Designing a nanobody against a Bradyrhizobium gene transfer agent family protein

The starting design is a 118-residue nanobody set against a mostly helical face of a gene transfer agent family protein from Bradyrhizobium. Every structure here is model-generated, and every effect on binding is predicted by scoring those structures, not measured.

Target sequence: MSEVDPCARTITWGEQTYGLNLNYPWVRRVLSYRGINGKPPASLLLGFETGAYSIDDIERILELGLIGSGMSERDADKLLDQHVRGAPVAANAAVAADVLMALYVGKPDDARA

Starting nanobody: QVQLVESGGGLVQAGGSLRLSCVVSGSISGTIMMGWYRQAPGKQRELVAAILGSGNTAYVDSVKGRFTISKDNAKKTVYLQMNSLKPEDTADYFCNLFRYVGGFEAVWGQGTQVTVSS

Predicted starting complex, target first:
């Protein structure tokens, strides 16, 4: 077992499952310099406690997650158009919080006390 | 030290219902999200439902309309009501608590098995 990525997550839209990963080096650089829509990632994570996040924040997290799993920017944008933009936000918000959480605390099996 | 204990799993026929419970021992202060995840054999653990610290609930598409997450803060318990169960719902179900207390921390339960027979 050479490698398990503790930051990898998935999202399922319809019959298709896509990978999400914010721990790809280019994505980490974007998060460091630009945050998520100008917000530090930790601030946005804390915002899920209070509801302090926007639809645009959810879109950006998922976009970066798809790219970080190896998808081209064009293909990621198409999926966002198909499944996120104009759709009810609730399930996408939960997965966005999950993948952002993974960046900080990793894979679930390693977190048990 | 915070611990999570799940219960309520079992064997049920397709179309049936189960209610999972997750009891938190310890403080729930700083909770950003509590959620239910599931893991079928040979698959990655996946999010099923979450309740955010703001009170908002969220579900993945495959369980919408069938599953309901709720919490009772007085009992420090999170529930997952699972209705109209399908064989595809067969998995180990895990409770998760994600919080910020001097740092980000995730706590996981041991899981409870749900088996849905056709």
């Amino acid at each position: 077992m050479s490698e398990v990525d503790p930051c990898a997550r998935t999202i399922t839209w319809g019959e298709q499952t896509y990978g999400l990963n914010l721990n790809y080096p280019w994505v980490r650089r974007v998060l460091s310099y630009r945050g998520i829509n100008g917000k530090p990632p930790a601030s946005l994570l804390l915002g899920f406690e209070t509801g302090a996040y926007s639809i645009d924040d959810i879109e950006r997290i998922l976009e970066l997650g798809l790219i970080g799993s190896g998808m081209s920017e064009r293909d990621a944008d198409k999926l966002l158009d198909q499944h996120v933009r104009g759709a009810p936000v609730a399930a996408n918000a939960a997965v966005a919080a999950d993948v952002l959480m993974a960046l900080y605390v990793g894979k679930p099996d390693d977190a048990r006390a | 030290q915070v611990q999570l204990v799940e219960s309520g799993g079992g064997l049920v026929q397709a179309g049936g219902s189960l209610r999972l419970s997750c009891v938190v021992s310890g403080s729930i202060s700083g909770t950003i999200m509590m959620g239910w995840y599931r893991q079928a054999p040979g698959k990655q653990r996946e999010l099923v439902a979450a309740i955010l610290g703001s009170g908002n609930t969220a579900y993945v598409d495959s369980v919408k309309g069938r599953f309901t997450i709720s919490k009772d803060n007085a009992k420090k318990t999170v529930y997952l009501q699972m209705n109209s169960l399908k064989p595809e719902d067969t998995a180990d179900y895990f409770c998760n608590l994600f919080r910020y207390v001097g740092g980000f921390e995730a706590v996981w339960g041991q899981g409870t098995q749900v088996t849905v027979s056709s």

Numbering runs sequentially along each chain, without an antibody numbering scheme. In CDR3, F98 lies against target L45, M101 and V105, while F104 meets target A42, L45, L46 and Y104. Beside them, the nanobody's Y100 touches target L46, and its A106 touches target V105.

I32 in CDR1 rests on target F48 and E49. In CDR2, L52 contacts target F48 and Y53, S54 makes a backbone-to-backbone hydrogen bond with target E49, and A58 sits on target A94. The framework also takes part: Y37 hydrogen-bonds to target D98, L47 covers target A94, V95 and D98, R45 forms a salt bridge with target D109, and W108 leans on target P108.

1. Q: What does I32→K do in CDR1? A: The candidate is far inferior by the score. Isoleucine packs against target F48 and E49, whereas the lysine variant has no reliable pose. Although lysine could in principle pair with the glutamate, the site probably needs a nonpolar group against the phenylalanine ring.

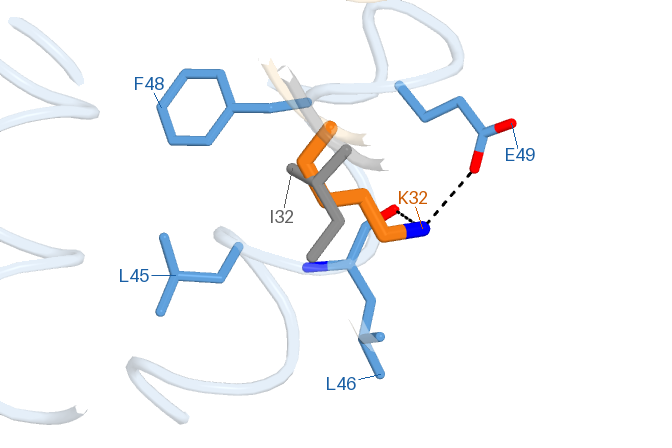
I32→K near target L45, L46, F48 and E49, with the old side chain gray, the new one orange and target residues blue. The close-ups each come from a single predicted structure, whose polar contacts are dashed; the text counts only contacts that most of the models share.

2. Q: How does F98→Y fare in CDR3? A: By the score, it is far inferior to the parent sequence. The contacts with target L45, M101 and V105 give way to an uncertain placement. Tyrosine adds only a hydroxyl, which suggests that this greasy patch has little room for it or no hydrogen-bond partner to offer.

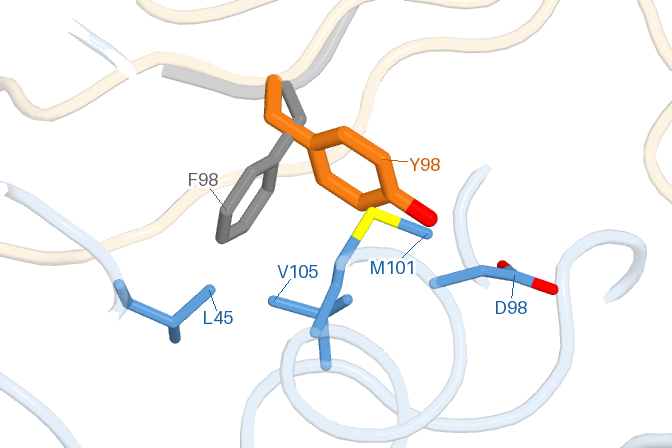
F98→Y with target L45, D98, M101 and V105.

3. Q: What follows from M33→A/L52→N/Y100→R, one mutation in each CDR? A: The result is far inferior, and no dependable pose emerges. In the parent sequence, M33 grazes target A97 and M101, L52 lies on target F48 and Y53, and Y100 meets target L46. Putting an amide and a charge against nonpolar side chains is plausibly costly, but the three effects cannot be separated.

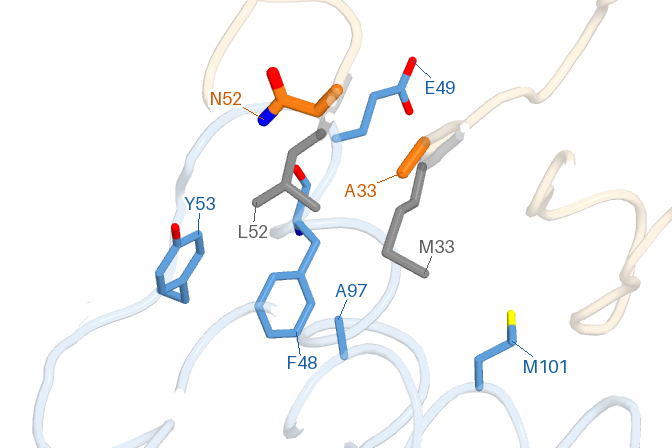
L52→N and M33→A with target F48, E49, Y53, A97 and M101.

4. Q: And F98→L, which exchanges the ring for an aliphatic side chain? A: This is far inferior by the score. The model can no longer place the nanobody with confidence. Leucine is hydrophobic but smaller, so it may fill the space among target L45, M101 and V105 too poorly to anchor this parent sequence.

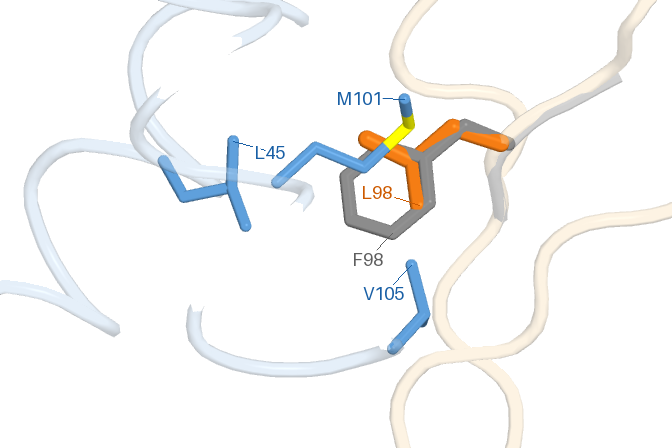
F98→L with target L45, M101 and V105.

5. Q: What about an acid at the same position, F98→E? A: The score rates it far inferior. No trustworthy pose remains. A carboxylate facing target L45, M101 and V105 would give up water without gaining a countercharge, a likely reason for the loss.

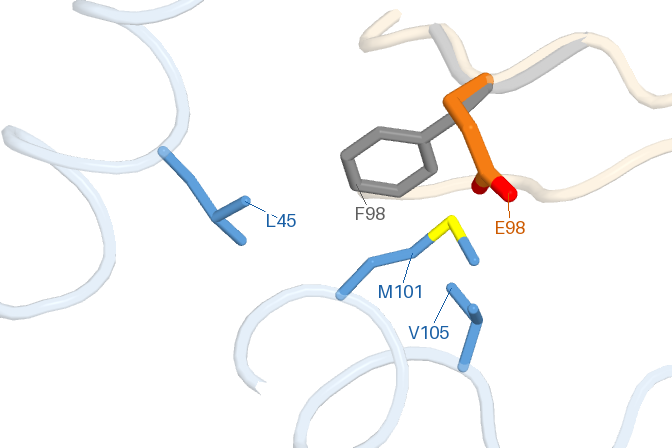
F98→E with target L45, M101 and V105.

6. Q: How does G53→P/S54→D/Y100→D compare, with two mutations in CDR2 and one in CDR3? A: It is far inferior, with no settled binding mode. Originally G53 brushes target F48 and E49, S54 bonds to the backbone of target E49 and touches T50, and Y100 covers target L46. Proline could distort the loop, while the aspartates would land near a glutamate and a leucine. Any of these could be responsible.

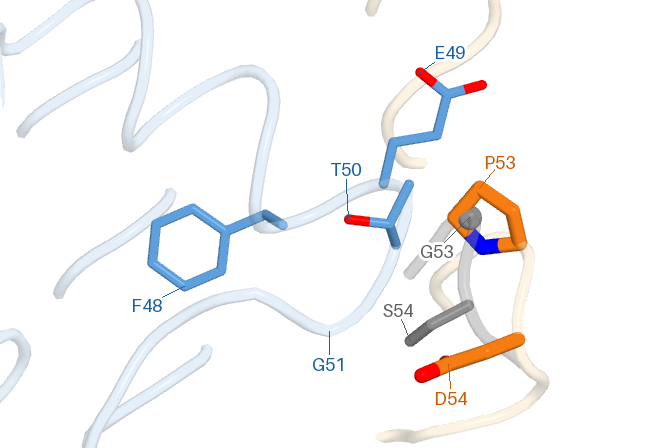
S54→D and G53→P with target F48, E49, T50 and G51.

7. Q: Where does G30→L/I32→V/G53→P, spanning CDR1 and CDR2, stand? A: It stands far inferior by the score. Both glycines lie at the edge of target E49, and I32 packs on target F48 and E49; after the mutations, the pose is unresolved. Lost glycine flexibility and valine's shorter reach are both possible causes.

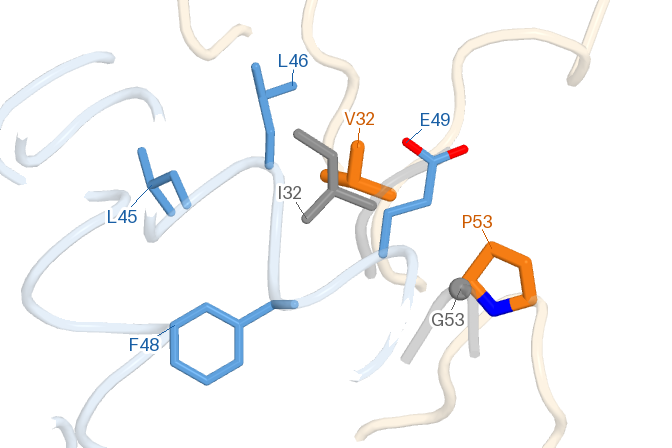
I32→V and G53→P with target L45, L46, F48 and E49.

8. Q: What comes of A58→L/Y59→H/Y100→F, in CDR2 and CDR3? A: The candidate is superior by the score and becomes the parent sequence. Where A58 meets only target A94, leucine spans target A90, A93 and A94. H59 skims target A91 just as tyrosine does, and F100 keeps the contact with target L46. Elsewhere, I32 gains target L46 and M33 settles onto target A97. Leucine suits a flat, alanine-rich helix face, but the credit belongs to the three mutations together.

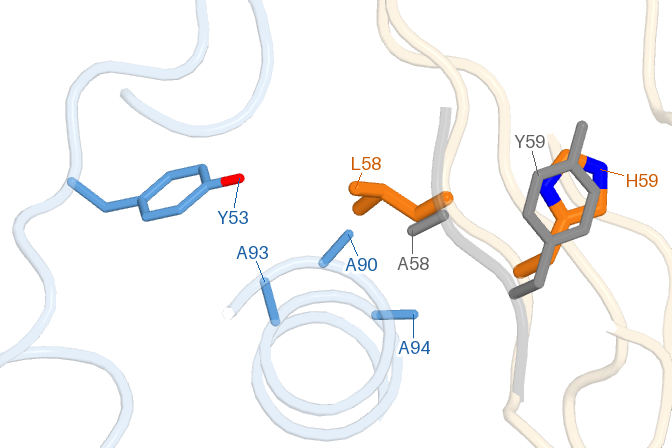
A58→L and Y59→H with target Y53, A90, A93 and A94.

9. Q: What is the effect of S29→F in CDR1? A: It is far inferior to the new parent sequence. Neither serine nor phenylalanine touches the target consistently, though the nanobody's I32 loses its contact with target L46. The ring may shift CDR1, but the contacts do not explain so large a drop.

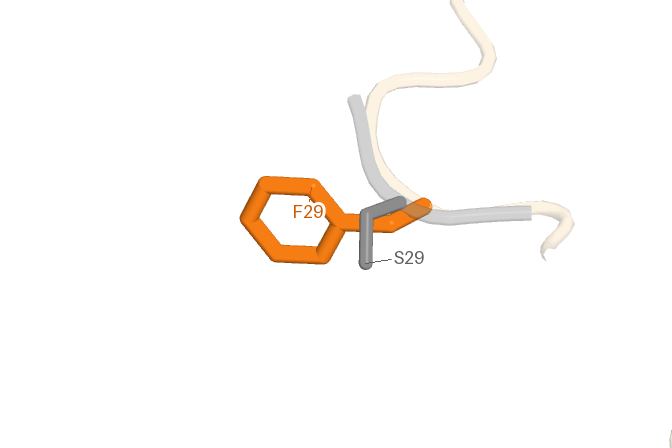
S29→F, with no target residue close enough to be drawn.

10. Q: How does CDR3 respond to F104→I? A: The score finds the candidate far inferior. Phenylalanine bridges target A42, L45, L46 and Y104, and with isoleucine the model finds no convincing pose. A compact, branched side chain probably cannot cover the same breadth as a flat ring.

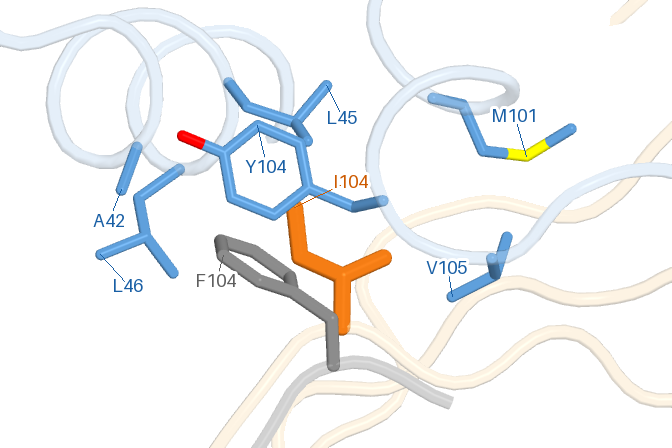
F104→I with target A42, L45, L46, M101, Y104 and V105.

11. Q: What happens with L58→W/F98→L/F104→M? A: This combination is far inferior, and its pose is uncertain. It removes both CDR3 rings that contact target L45 and puts a bulky indole where leucine lies on target A90, A93 and A94. Losing the rings fits the earlier single mutations, but tryptophan's own effect is unknown.

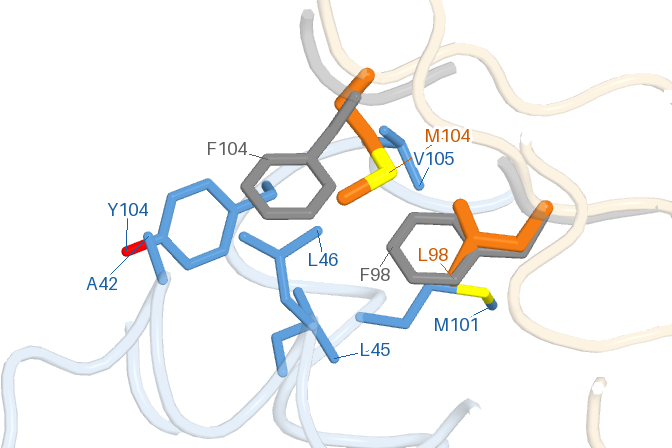
F104→M and F98→L with target A42, L45, L46, M101, Y104 and V105.

12. Q: What does A50→I do in CDR2? A: It is superior by the score, and it carries forward into the parent sequence. Alanine makes no steady contact, whereas isoleucine reaches target A94, which the nanobody's L47 and L58 also touch. With only one mutation, the gain belongs to this position, probably because the larger side chain fills a gap over the helix.

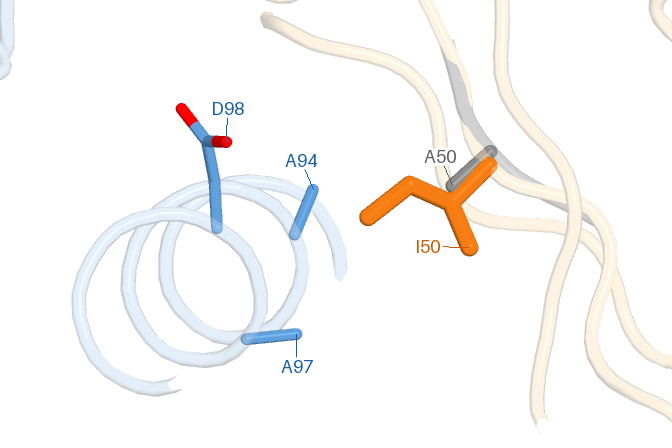
A50→I with target A94, A97 and D98.

13. Q: How does G53→S fare by itself in CDR2? A: The candidate is inferior by the score. Glycine only brushes target E49, while serine packs against it. More contact need not mean better predicted binding: the side chain may crowd the glutamate, or the loop may need a backbone shape that glycine adopts most easily.

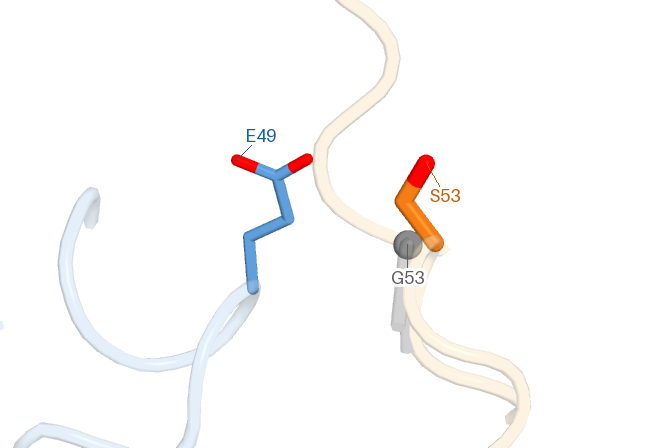
G53→S with target E49.

14. Q: What does F104→I give now that the nanobody carries I50? A: Once more the result is far inferior. The ring's contacts with target A42, L45, L46 and Y104 are replaced by an unreliable pose. The added packing in CDR2 apparently cannot make up for this loss in CDR3.

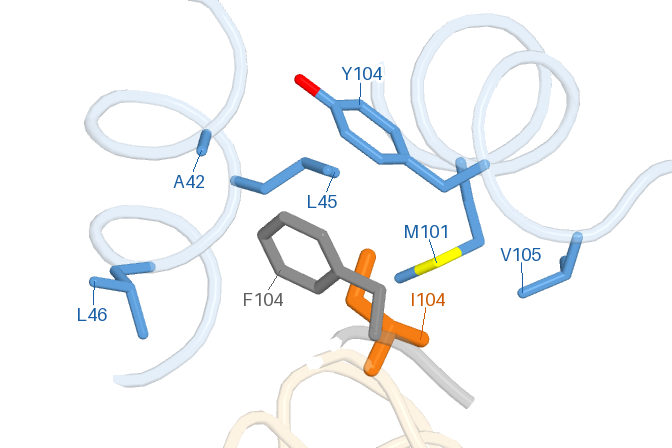
F104→I among target A42, L45, L46, M101, Y104 and V105.

15. Q: What about L58→A/H59→Y/F98→L, which restores two starting residues and alters CDR3? A: By the score it is inferior. A58 keeps target A90 and A94 but loses A93, Y59 makes only glancing contacts, and L98 still meets target L45, M101 and V105. The nanobody's R45 shifts its packing from target K107 to P108, and its S54 picks up target T50. Unlike earlier candidates with L98, this one holds a pose, perhaps helped by I50 and F100. The drop cannot be assigned to any one mutation.

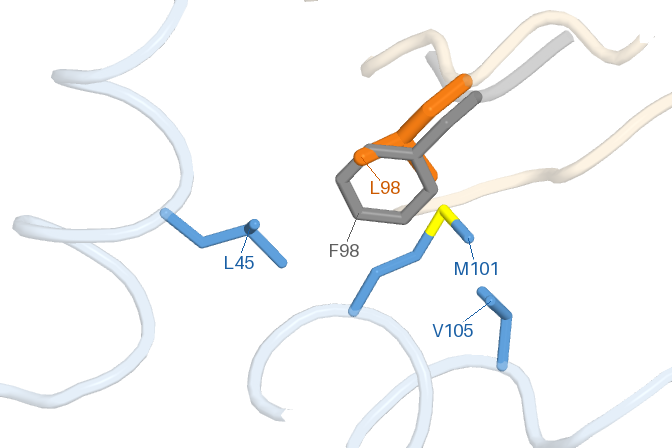
F98→L among target L45, M101 and V105.

16. Q: And G53→Q, a longer polar side chain in CDR2? A: It is far inferior by the score. Glutamine presses on target E49, which glycine only skims. Across the interface, the nanobody's R45 loses its packing and backbone hydrogen bond with target K107 and rests on P108 instead. Together with the serine result, this suggests that a side chain here disturbs the fit, and a larger one more so.

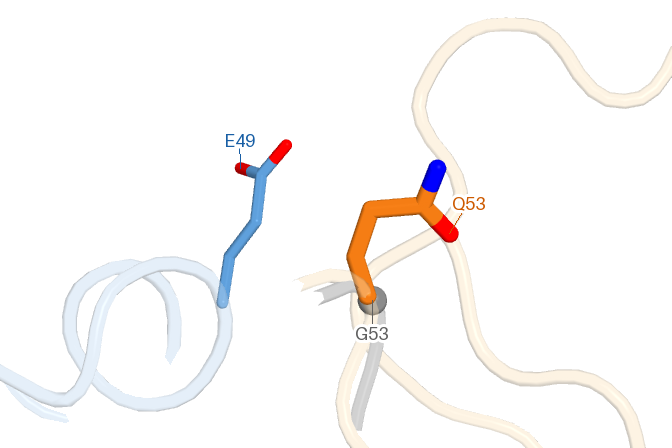
G53→Q with target E49.

The best design is candidate 12, which carries A50→I/A58→L/Y59→H/Y100→F. It is far superior to the start by the score, and its interface is predicted with confidence.

Final nanobody: QVQLVESGGGLVQAGGSLRLSCVVSGSISGTIMMGWYRQAPGKQRELVAIILGSGNTLHVDSVKGRFTISKDNAKKTVYLQMNSLKPEDTADYFCNLFRFVGGFEAVWGQGTQVTVSS

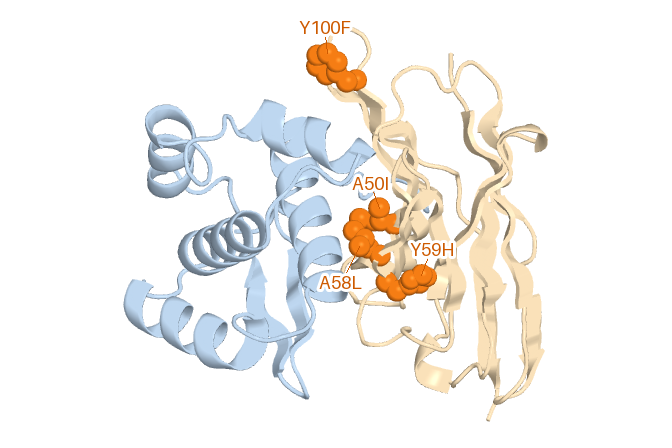
The final complex, with the target pale blue, the nanobody pale orange and the side chains that differ from the start as orange spheres.

What does this target want from a binder? The predictions favor phenylalanine at nanobody positions 98 and 104, covering the nonpolar patch around target L45, L46, M101 and V105. Beside them, they favor isoleucine at 32 against target F48, with F100 on target L46 and L52 on target F48 as supporting contacts. Over the alanine-rich helix around target A94, they favor medium-sized aliphatic side chains: I50, whose benefit is shown alone, and L58, whose benefit is shown only in combination.

The modelled interface also keeps hydrogen bonds from nanobody Y37 to target D98, from S54 to the backbone of target E49, and from R45 to target K107 and P108, though none is tested in isolation. The predictions favor keeping glycine at 53 and serine at 29. They argue against charge at 32 or 98, a hydroxyl on the ring at 98, and aliphatic replacements for the rings at 98 and 104.